# Antibody Fv Variants Against Q39962

The target is the protein with UniProt accession Q39962: DPTDGFTEVPLTEDNFVIQKPYDKPLNDRYSYKNGIRRLWVYENDKPFKVGSPTRPRTEIRIKGHDYSSGVWQFEGQVHVPEGTSGVTVMQVFGAVNKATALQLRVYNGDLKSYKSNSVATDIYNKWLRVNVIHKVGKGEITVFINGQQKLVVNDDGPAEHYFKCGVYAAPDGSSNYMESRWKNIKLYKSDNK

The starting Fv, numbered sequentially along each chain: VH: QVQLVQSGAEVKKPGASVKVSCKASGFTFTEYWYMAWVRQAPGQGLEWMGLIYPSSGSTWYAQKFQGRVTMTRDTSTSTVYMELSSLRSEDTAVYYCARGTYEEIMDYWGQGTLVTVSS VL: EIVLTQSPDFQSVTPKEKVTITCQASQSIGDFLLWYQQKPDQSPKLLIKYAEESYKGVPSRFSGSGSGTDFTLTINSLEAEDAATYYCQQYDYYPDLTFGGGTKVEIK

Backbone model:
Amino acid sequence: DPTDGFTEVPLTEDNFVIQKPYDKPLNDRYSYKNGIRRLWVYENDKPFKVGSPTRPRTEIRIKGHDYSSGVWQFEGQVHVPEGTSGVTVMQVFGAVNKATALQLRVYNGDLKSYKSNSVATDIYNKWLRVNVIHKVGKGEITVFINGQQKLVVNDDGPAEHYFKCGVYAAPDGSSNYMESRWKNIKLYKSDNK
Amino acid sequence: QVQLVQSGAEVKKPGASVKVSCKASGFTFTEYWYMAWVRQAPGQGLEWMGLIYPSSGSTWYAQKFQGRVTMTRDTSTSTVYMELSSLRSEDTAVYYCARGTYEEIMDYWGQGTLVTVSS
Amino acid sequence: EIVLTQSPDFQSVTPKEKVTITCQASQSIGDFLLWYQQKPDQSPKLLIKYAEESYKGVPSRFSGSGSGTDFTLTINSLEAEDAATYYCQQYDYYPDLTFGGGTKVEIK
């Protein structure tokens, strides 16, 4: 199990900061009911910050546990409804050369690292368990789907990092409507140096 | 290593213009970064001037500088420029460029460029 | 435009004593407040982000608190190298990411 050897870092609602179109009230793009967080956005929504050239998003930014060293793990279960495509659903933020070290994107029912190798296929309308381990000392990020290792990539150099999940329209094009549902979001750390 | 290297000090007369450069290295200049300009008059606090997105060239200027400041970039040299026109003695300051993302803070700053406006 | 008002403008403080600096925003900025340290002839350095989160490499004696309109930077036990000017900055309302007026801290 990818969580073997990790200690859970407790999260409260104060750790779940929602980044959304700057002109929308929260409940127009986010809900939390029965343990499920629903995040959605439209292609023509405004960016998170006024004037930003970035695409629209509704994402959870995990606050209070930014890291620049150690071994950290994100865990969550994601459900993507059919029709959502061209969208980032999970990311490790922070790198030297670019803004992010990892983006997991959905293209036509396939979950990919950016636009490259498929991490999982046929993902629509079912729950997937996602685990992402970041070994900062090795510069290495490992992705697990349903407990199986699917991807190992480099983190692109030292930075301050944090985890995000939700929906973020991809730069190469997206569906008009984008949605992901998340439950059982957890953060872990290891004392391994 | 990320570096922001600014052009050298300048002395200008009132009414002239100044153009300060900031050359970036150690990162992909046209990714999701903005480049900001912040100035500081002698013995005074920090003053926000505006930003440019090198990827698109889009700019956002603080209201105080609207009409006098122009920010541009050259993607082939990874350089941003700030031009301030109709200079007055009150524009005497150290001008800093800095890199940031729209979600984060300015993590790397240039060394500063002293612009002196005197008759 | 968001106006940030810092207090005091100046403090002279005995080493090892506590320093408290306040920043008040003209309207709510949530948690989107930064604290910077600037030593003479240097570029500013980030200390605190999200009002209360220490930036990487910042000594534990620095802490931030507050949300909405009222924010505080605390240095729990002043060291000689902490003599500097401290600035708050808001980053909730674009494009005018305004700074506070600064607080100069000197060793008594």
């Amino acid at each position: 199990d990818p969580t073997d050897g990790f200690t859970e870092v407790p999260l409260t609602e104060d750790n779940f900061v929602i980044q959304k179109p700057y002109d929308k009230p929260l409940n127009d793009r986010y809900s939390y009911k029965n343990g499920i967080r629903r995040l959605w956005v439209y292609e023509n929504d405004k960016p998170f910050k006024v004037g930003s050239p970035t695409r629209p998003r509704t994402e959870i930014r995990i606050k209070g546990h930014d890291y620049s060293s150690g071994v950290w793990q994100f865990e969550g279960q994601v459900h993507v409804p059919e029709g959502t495509s061209g969208v980032t659903v999970m990311q490790v933020f922070g790198a030297v050369n670019k803004a992010t070290a990892l983006q997991l994107r959905v293209y036509n029912g396939d979950l990919k690292s950016y636009k490259s190798n498929s991490v999982a296929t046929d993902i629509y309308n079912k729950w997937l368990r996602v685990n992402v381990i970041h070994k900062v000392g090795k510069g290495e990020i490992t992705v697990f789907i349903n407990g199986q290792q699917k991807l190992v990539v480099n983190d692109d150099g030292p930075a301050e990092h944090y985890f995000k999940c939700g929906v973020y329209a991809a730069p190469d094009g997206s569906s008009n409507y984008m949605e992901s549902r998340w439950k059982n979001i957890k953060l872990y750390k290891s004392d391994n140096k | 290593q990320v570096q922001l290297v600014q052009s050298g000090a300048e002395v200008k007369k009132p009414g002239a213009s100044v153009k300060v450069s900031c050359k970036a290295s150690g990162f992909t200049f046209t990714e999701y970064w903005y480049m900001a300009w912040v100035r500081q008059a002698p013995g005074q606090g920090l003053e926000w001037m505006g930003l440019i997105y090198p990827s698109s060239g889009s700019t956002w200027y603080a209201q105080k500088f609207q009409g006098r400041v122009t920010m541009t970039r050259d993607t082939s040299t990874s350089t941003v420029y700030m031009e301030l026109s109709s200079l007055r003695s009150e524009d005497t300051a150290v001008y800093y460029c800095a890199r940031g993302t729209y979600e984060e803070i300015m993590d790397y700053w240039g060394q500063g460029t002293l612009v002196t406006v005197s008759s | 435009e968001i106006v940030l008002t810092q207090s005091p403008d100046f403090q002279s403080v005995t080493p090892k004593e506590k320093v408290t600096i306040t920043c008040q925003a003209s309207q709510s900025i949530g948690d989107f407040l930064l604290w910077y340290q600037q030593k003479p002839d240097q570029s500013p350095k980030l200390l605190i982000k999200y009002a209360e989160e220490s930036y990487k490499g910042v000594p534990s004696r620095f802490s931030g608190s507050g949300s909405g309109t009222d924010f505080t930077l605390t240095i729990n036990s002043l060291e000689a190298e902490d003599a500097a000017t401290y600035y708050c900055q808001q980053y909730d309302y674009y494009p005018d990411l305004t700074f506070g007026g600064g607080t100069k801290v000197e060793i008594k």

All structures and binding outcomes here were predicted computationally, not measured in an experiment.

## Heavy-chain CDR-H1 and CDR-H3

The first mutant carried heavy-chain Phe27Tyr in CDR-H1, where the phenylalanine had rested against target Asn97. Its predicted interface was better than the starting one, and it became the working design. Tyrosine touched the same asparagine, so the contacts did not reveal what the added hydroxyl contributed.

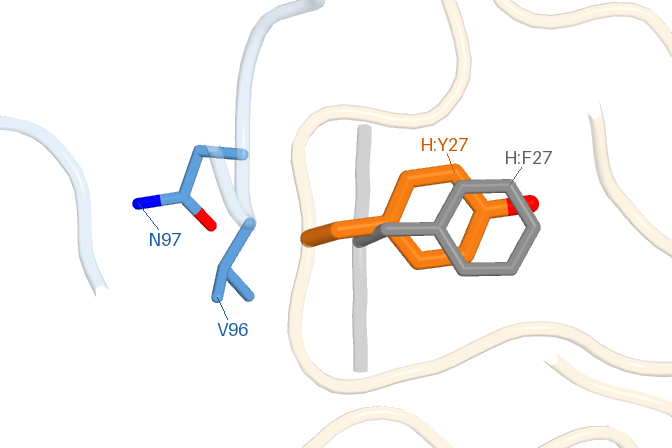
Heavy-chain Phe27Tyr near target Val96 and Asn97, with the old side chain gray, the new one orange and target residues blue. Dashes in these pictures mark polar contacts in a single prediction; the text follows the consensus of the predictions, so the two can differ.

Heavy-chain Thr101Trp replaced a CDR-H3 threonine that only grazed Phe93, on a target strand. Predicted affinity held about steady, and threonine stayed. The indole lay against target Phe93 and Ala99, but light-chain Lys56 lost contacts with target Ser68 and Glu160, which may have offset any benefit.

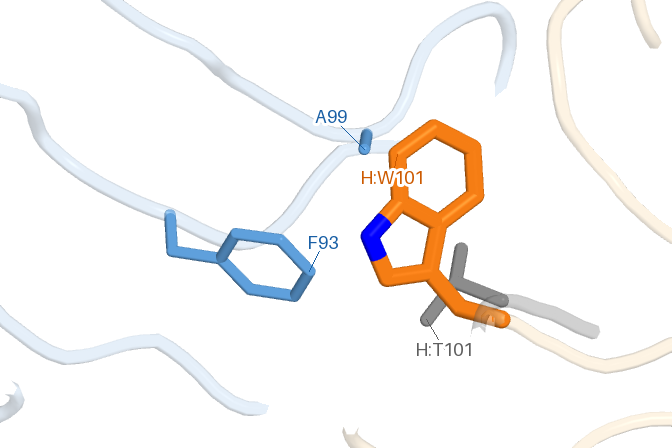
Heavy-chain Thr101Trp with target Phe93 and Ala99.

Heavy-chain Tyr27Trp enlarged the ring lying against target Asn97. Modeling suggested far looser binding than in the working design, so tyrosine was retained. The mutant could not be placed reliably, leaving no contacts to interpret. Perhaps this site accommodated a single ring more easily than a fused pair.

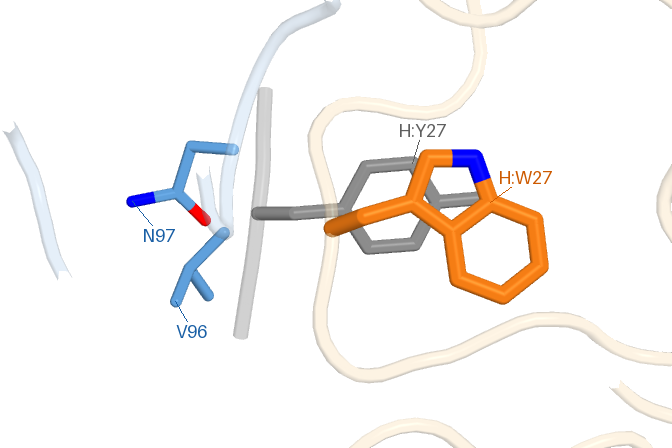
Heavy-chain Tyr27Trp with target Val96 and Asn97.

Heavy-chain Glu103Gln neutralized a CDR-H3 residue that hydrogen-bonded to the target's Gln19 and Tyr162, touched its Phe93 and formed a salt bridge with its Lys164. The predicted interface was far worse than the working design's, and glutamate stayed. No dependable binding arrangement emerged. Since glutamine has nearly the same shape and can still form hydrogen bonds, the negative charge was probably what mattered.

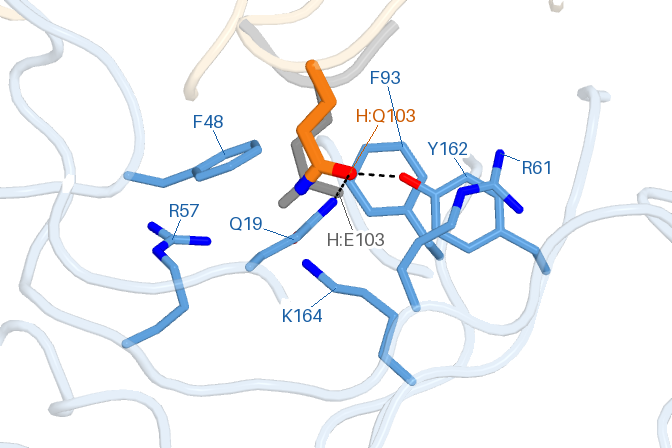
Heavy-chain Glu103Gln with target residues including Gln19, Arg57, Phe93, Tyr162 and Lys164.

Heavy-chain Thr101His again replaced the threonine at the edge of target Phe93. Predicted affinity rose, and the mutation entered the working design. Histidine settled against target Phe93 and Ala99, while heavy-chain Glu103 gained contact with target Phe48 and heavy-chain Trp60 left target Gly51. Tryptophan had reached the same two partners without benefit, so the smaller, more polar ring may have fitted with less disturbance.

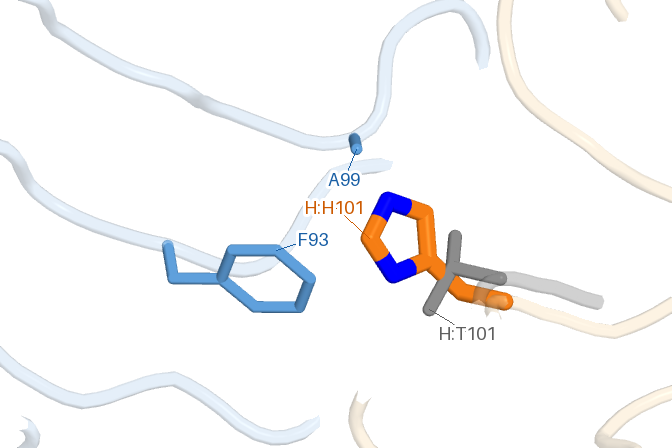
Heavy-chain Thr101His with target Phe93 and Ala99.

## Heavy-chain CDR-H2

Heavy-chain Tyr53Met put a flexible side chain in place of a ring that lay on the target loop residues Ser52 and Pro53. The modeled complex suggested essentially unchanged binding, and the working design kept tyrosine. Methionine touched only the proline, hinting that nonpolar contact there served about as well without an aromatic ring.

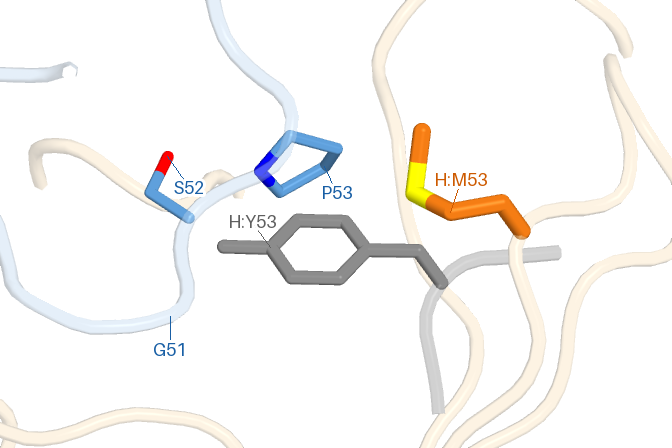
Heavy-chain Tyr53Met with target Gly51, Ser52 and Pro53.

## Heavy-chain position 105 in CDR-H3

Heavy-chain Ile105Tyr changed a residue with no consistent target contact. The predicted interface was worse than the working design's, so isoleucine remained. Tyrosine merely brushed target Glu160, perhaps too little to repay shifts elsewhere, including heavy-chain Tyr32 leaving target Pro53 and Thr54.

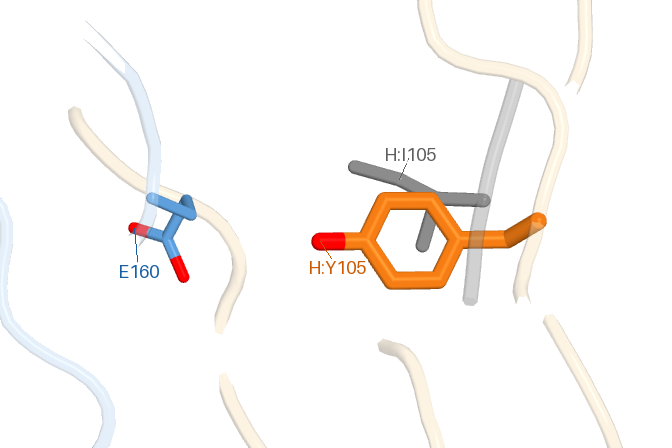
Heavy-chain Ile105Tyr with target Glu160.

Heavy-chain Ile105Met exchanged the same noncontacting isoleucine for an unbranched side chain. Predicted affinity fell, and the mutation was set aside. Methionine found no lasting partner on the target either, and heavy-chain Tyr32 lost the same contacts. The change may have added flexibility with nothing in return at this position.

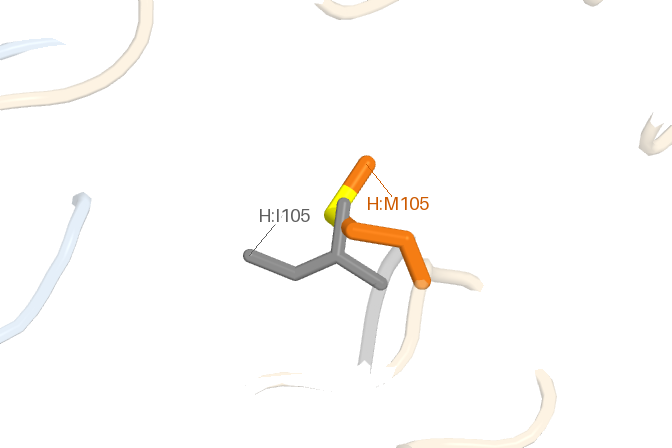
Heavy-chain Ile105Met, with no target residue near enough to be drawn.

Heavy-chain Ile105Trp introduced the largest aromatic side chain where isoleucine had stood clear of the target. The modeled complex suggested tighter binding, and this mutant became the working design. The indole lay against both Phe93 and Glu160 of the target. Heavy-chain Tyr32 left target Pro53 and Thr54 here too, so that loss could not by itself explain the ranking. More likely, only tryptophan of the three offered enough reach and surface to compensate.

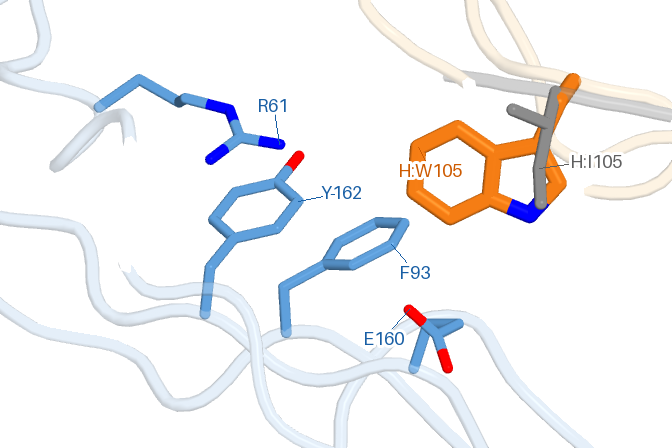
Heavy-chain Ile105Trp with target Arg61, Phe93, Glu160 and Tyr162.

## Light-chain CDR-L1

Light-chain Phe32Arg replaced a ring nestled against the target loop residues Phe48 and Lys49. The predicted interface was far worse than the working design's, and phenylalanine stayed. Arginine lost both packing contacts and brought a positive charge close to target Lys49, probably trading a good nonpolar fit for repulsion.

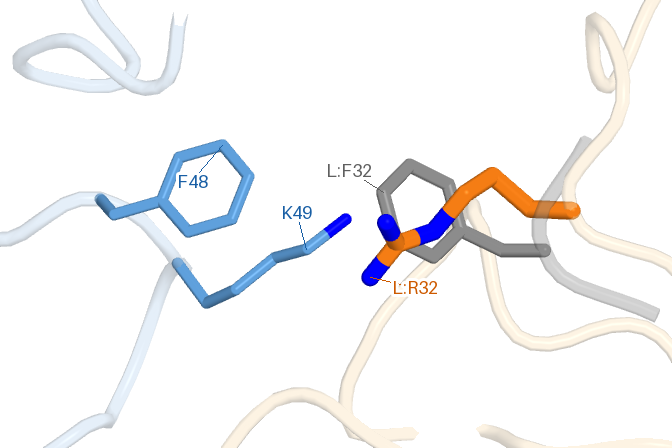
Light-chain Phe32Arg with target Phe48 and Lys49.

## Light-chain CDR-L2

Light-chain Lys56Glu reversed the charge of a residue that touched target Ser68 and Glu160 and hydrogen-bonded to the latter through its own backbone. Predicted affinity fell, so lysine was retained. Glutamate preserved the serine contact and the backbone bond, but no longer packed against target Glu160, whose nearby negative charge likely repelled it.

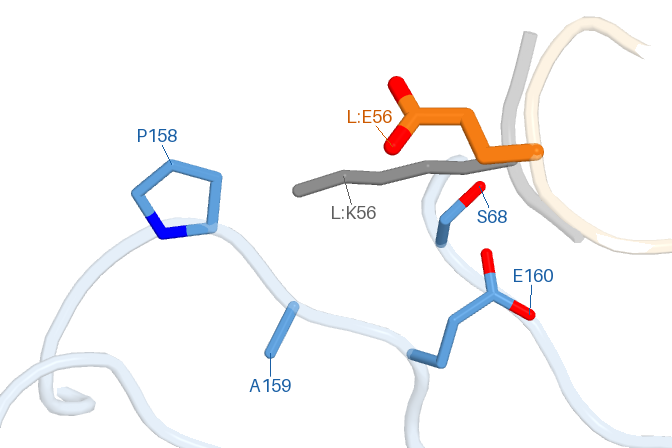
Light-chain Lys56Glu with target Ser68, Pro158, Ala159 and Glu160.

Light-chain Lys56Asn substituted a short, neutral amide for that lysine beside target Ser68 and Glu160. Modeling suggested little change in binding, and the working design stayed as it was. Asparagine kept the backbone bond and added a hydrogen bond to target Ser68, which may have balanced the lost packing against target Glu160.

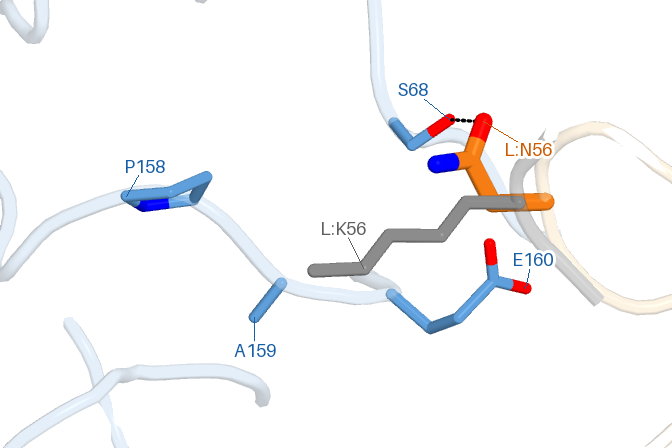
Light-chain Lys56Asn with target Ser68, Pro158, Ala159 and Glu160.

Light-chain Lys56Arg kept a positive charge where lysine had met target Ser68 and Glu160. The predicted interface was better, and arginine joined the working design. Its contacts matched those of lysine and so did not explain the gain, although the broader guanidinium group may have complemented the acidic target residue better.

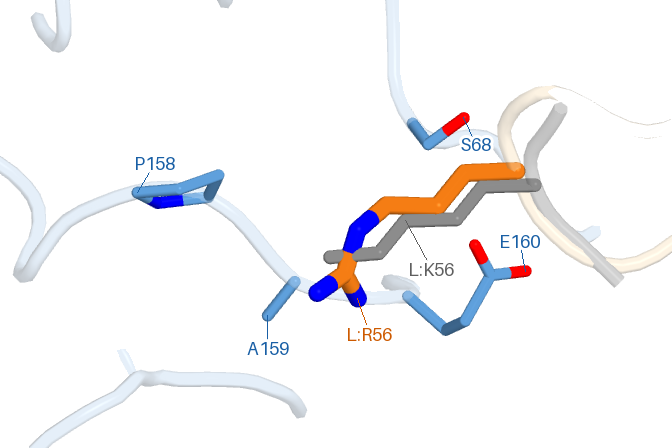
Light-chain Lys56Arg with target Ser68, Pro158, Ala159 and Glu160.

## Light-chain CDR-L3

Light-chain Asp92Tyr replaced a residue that engaged target Lys49 through a salt bridge and a backbone hydrogen bond. Predicted affinity fell relative to the working design, and aspartate stayed. Tyrosine leaned on target Lys49 and Val50 but made neither polar interaction, suggesting that added packing could not replace them.

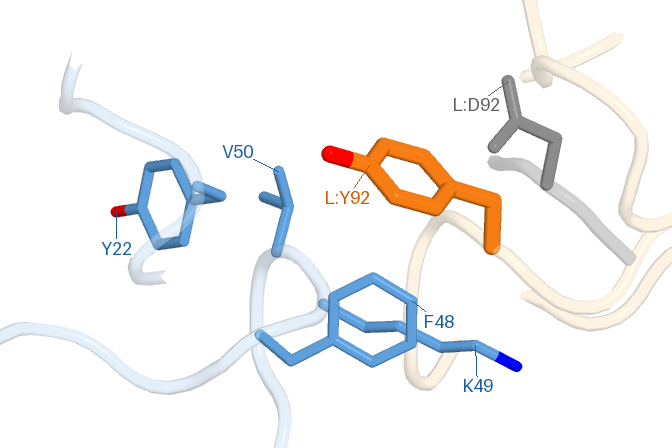
Light-chain Asp92Tyr with target Tyr22, Phe48, Lys49 and Val50.

## The whole interface

The best design of the series combined heavy-chain Phe27Tyr, Thr101His and Ile105Trp with light-chain Lys56Arg. Its interface was modeled with confidence, and its predicted binding ranked far above that of the start.

Its sequence: VH: QVQLVQSGAEVKKPGASVKVSCKASGYTFTEYWYMAWVRQAPGQGLEWMGLIYPSSGSTWYAQKFQGRVTMTRDTSTSTVYMELSSLRSEDTAVYYCARGHYEEWMDYWGQGTLVTVSS VL: EIVLTQSPDFQSVTPKEKVTITCQASQSIGDFLLWYQQKPDQSPKLLIKYAEESYRGVPSRFSGSGSGTDFTLTINSLEAEDAATYYCQQYDYYPDLTFGGGTKVEIK

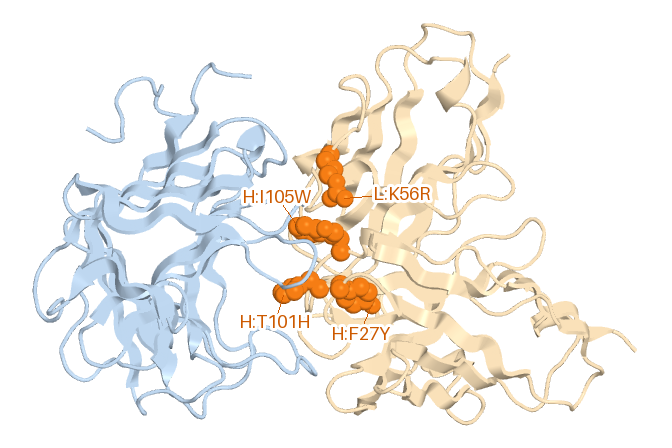
The final complex, with the target pale blue, the binder pale orange and side chains that differ from the start as orange spheres.

The predictions favored a heavy-chain CDR-H3 that combined rings with acids. His101 and Trp105 of that loop flanked target Phe93, and heavy-chain Glu104 hydrogen-bonded to target Tyr162. Heavy-chain Glu103 appeared to need its charge, although its salt-bridge partner varied between models and was target Arg57 in the final one. Heavy-chain position 27 did best with tyrosine, despite showing no steady contact in the final complex, while position 53 accepted tyrosine or methionine.

On the light chain, the predictions favored aromatic Phe32 against target Phe48 and Lys49, acidic Asp92 paired with that lysine, and basic Arg56 beside target Glu160. They argued against introducing like charges next to target Lys49 or Glu160, giving up the acids at heavy-chain 103 or light-chain 92, enlarging heavy-chain 27 to tryptophan, and placing tyrosine or methionine at heavy-chain 105.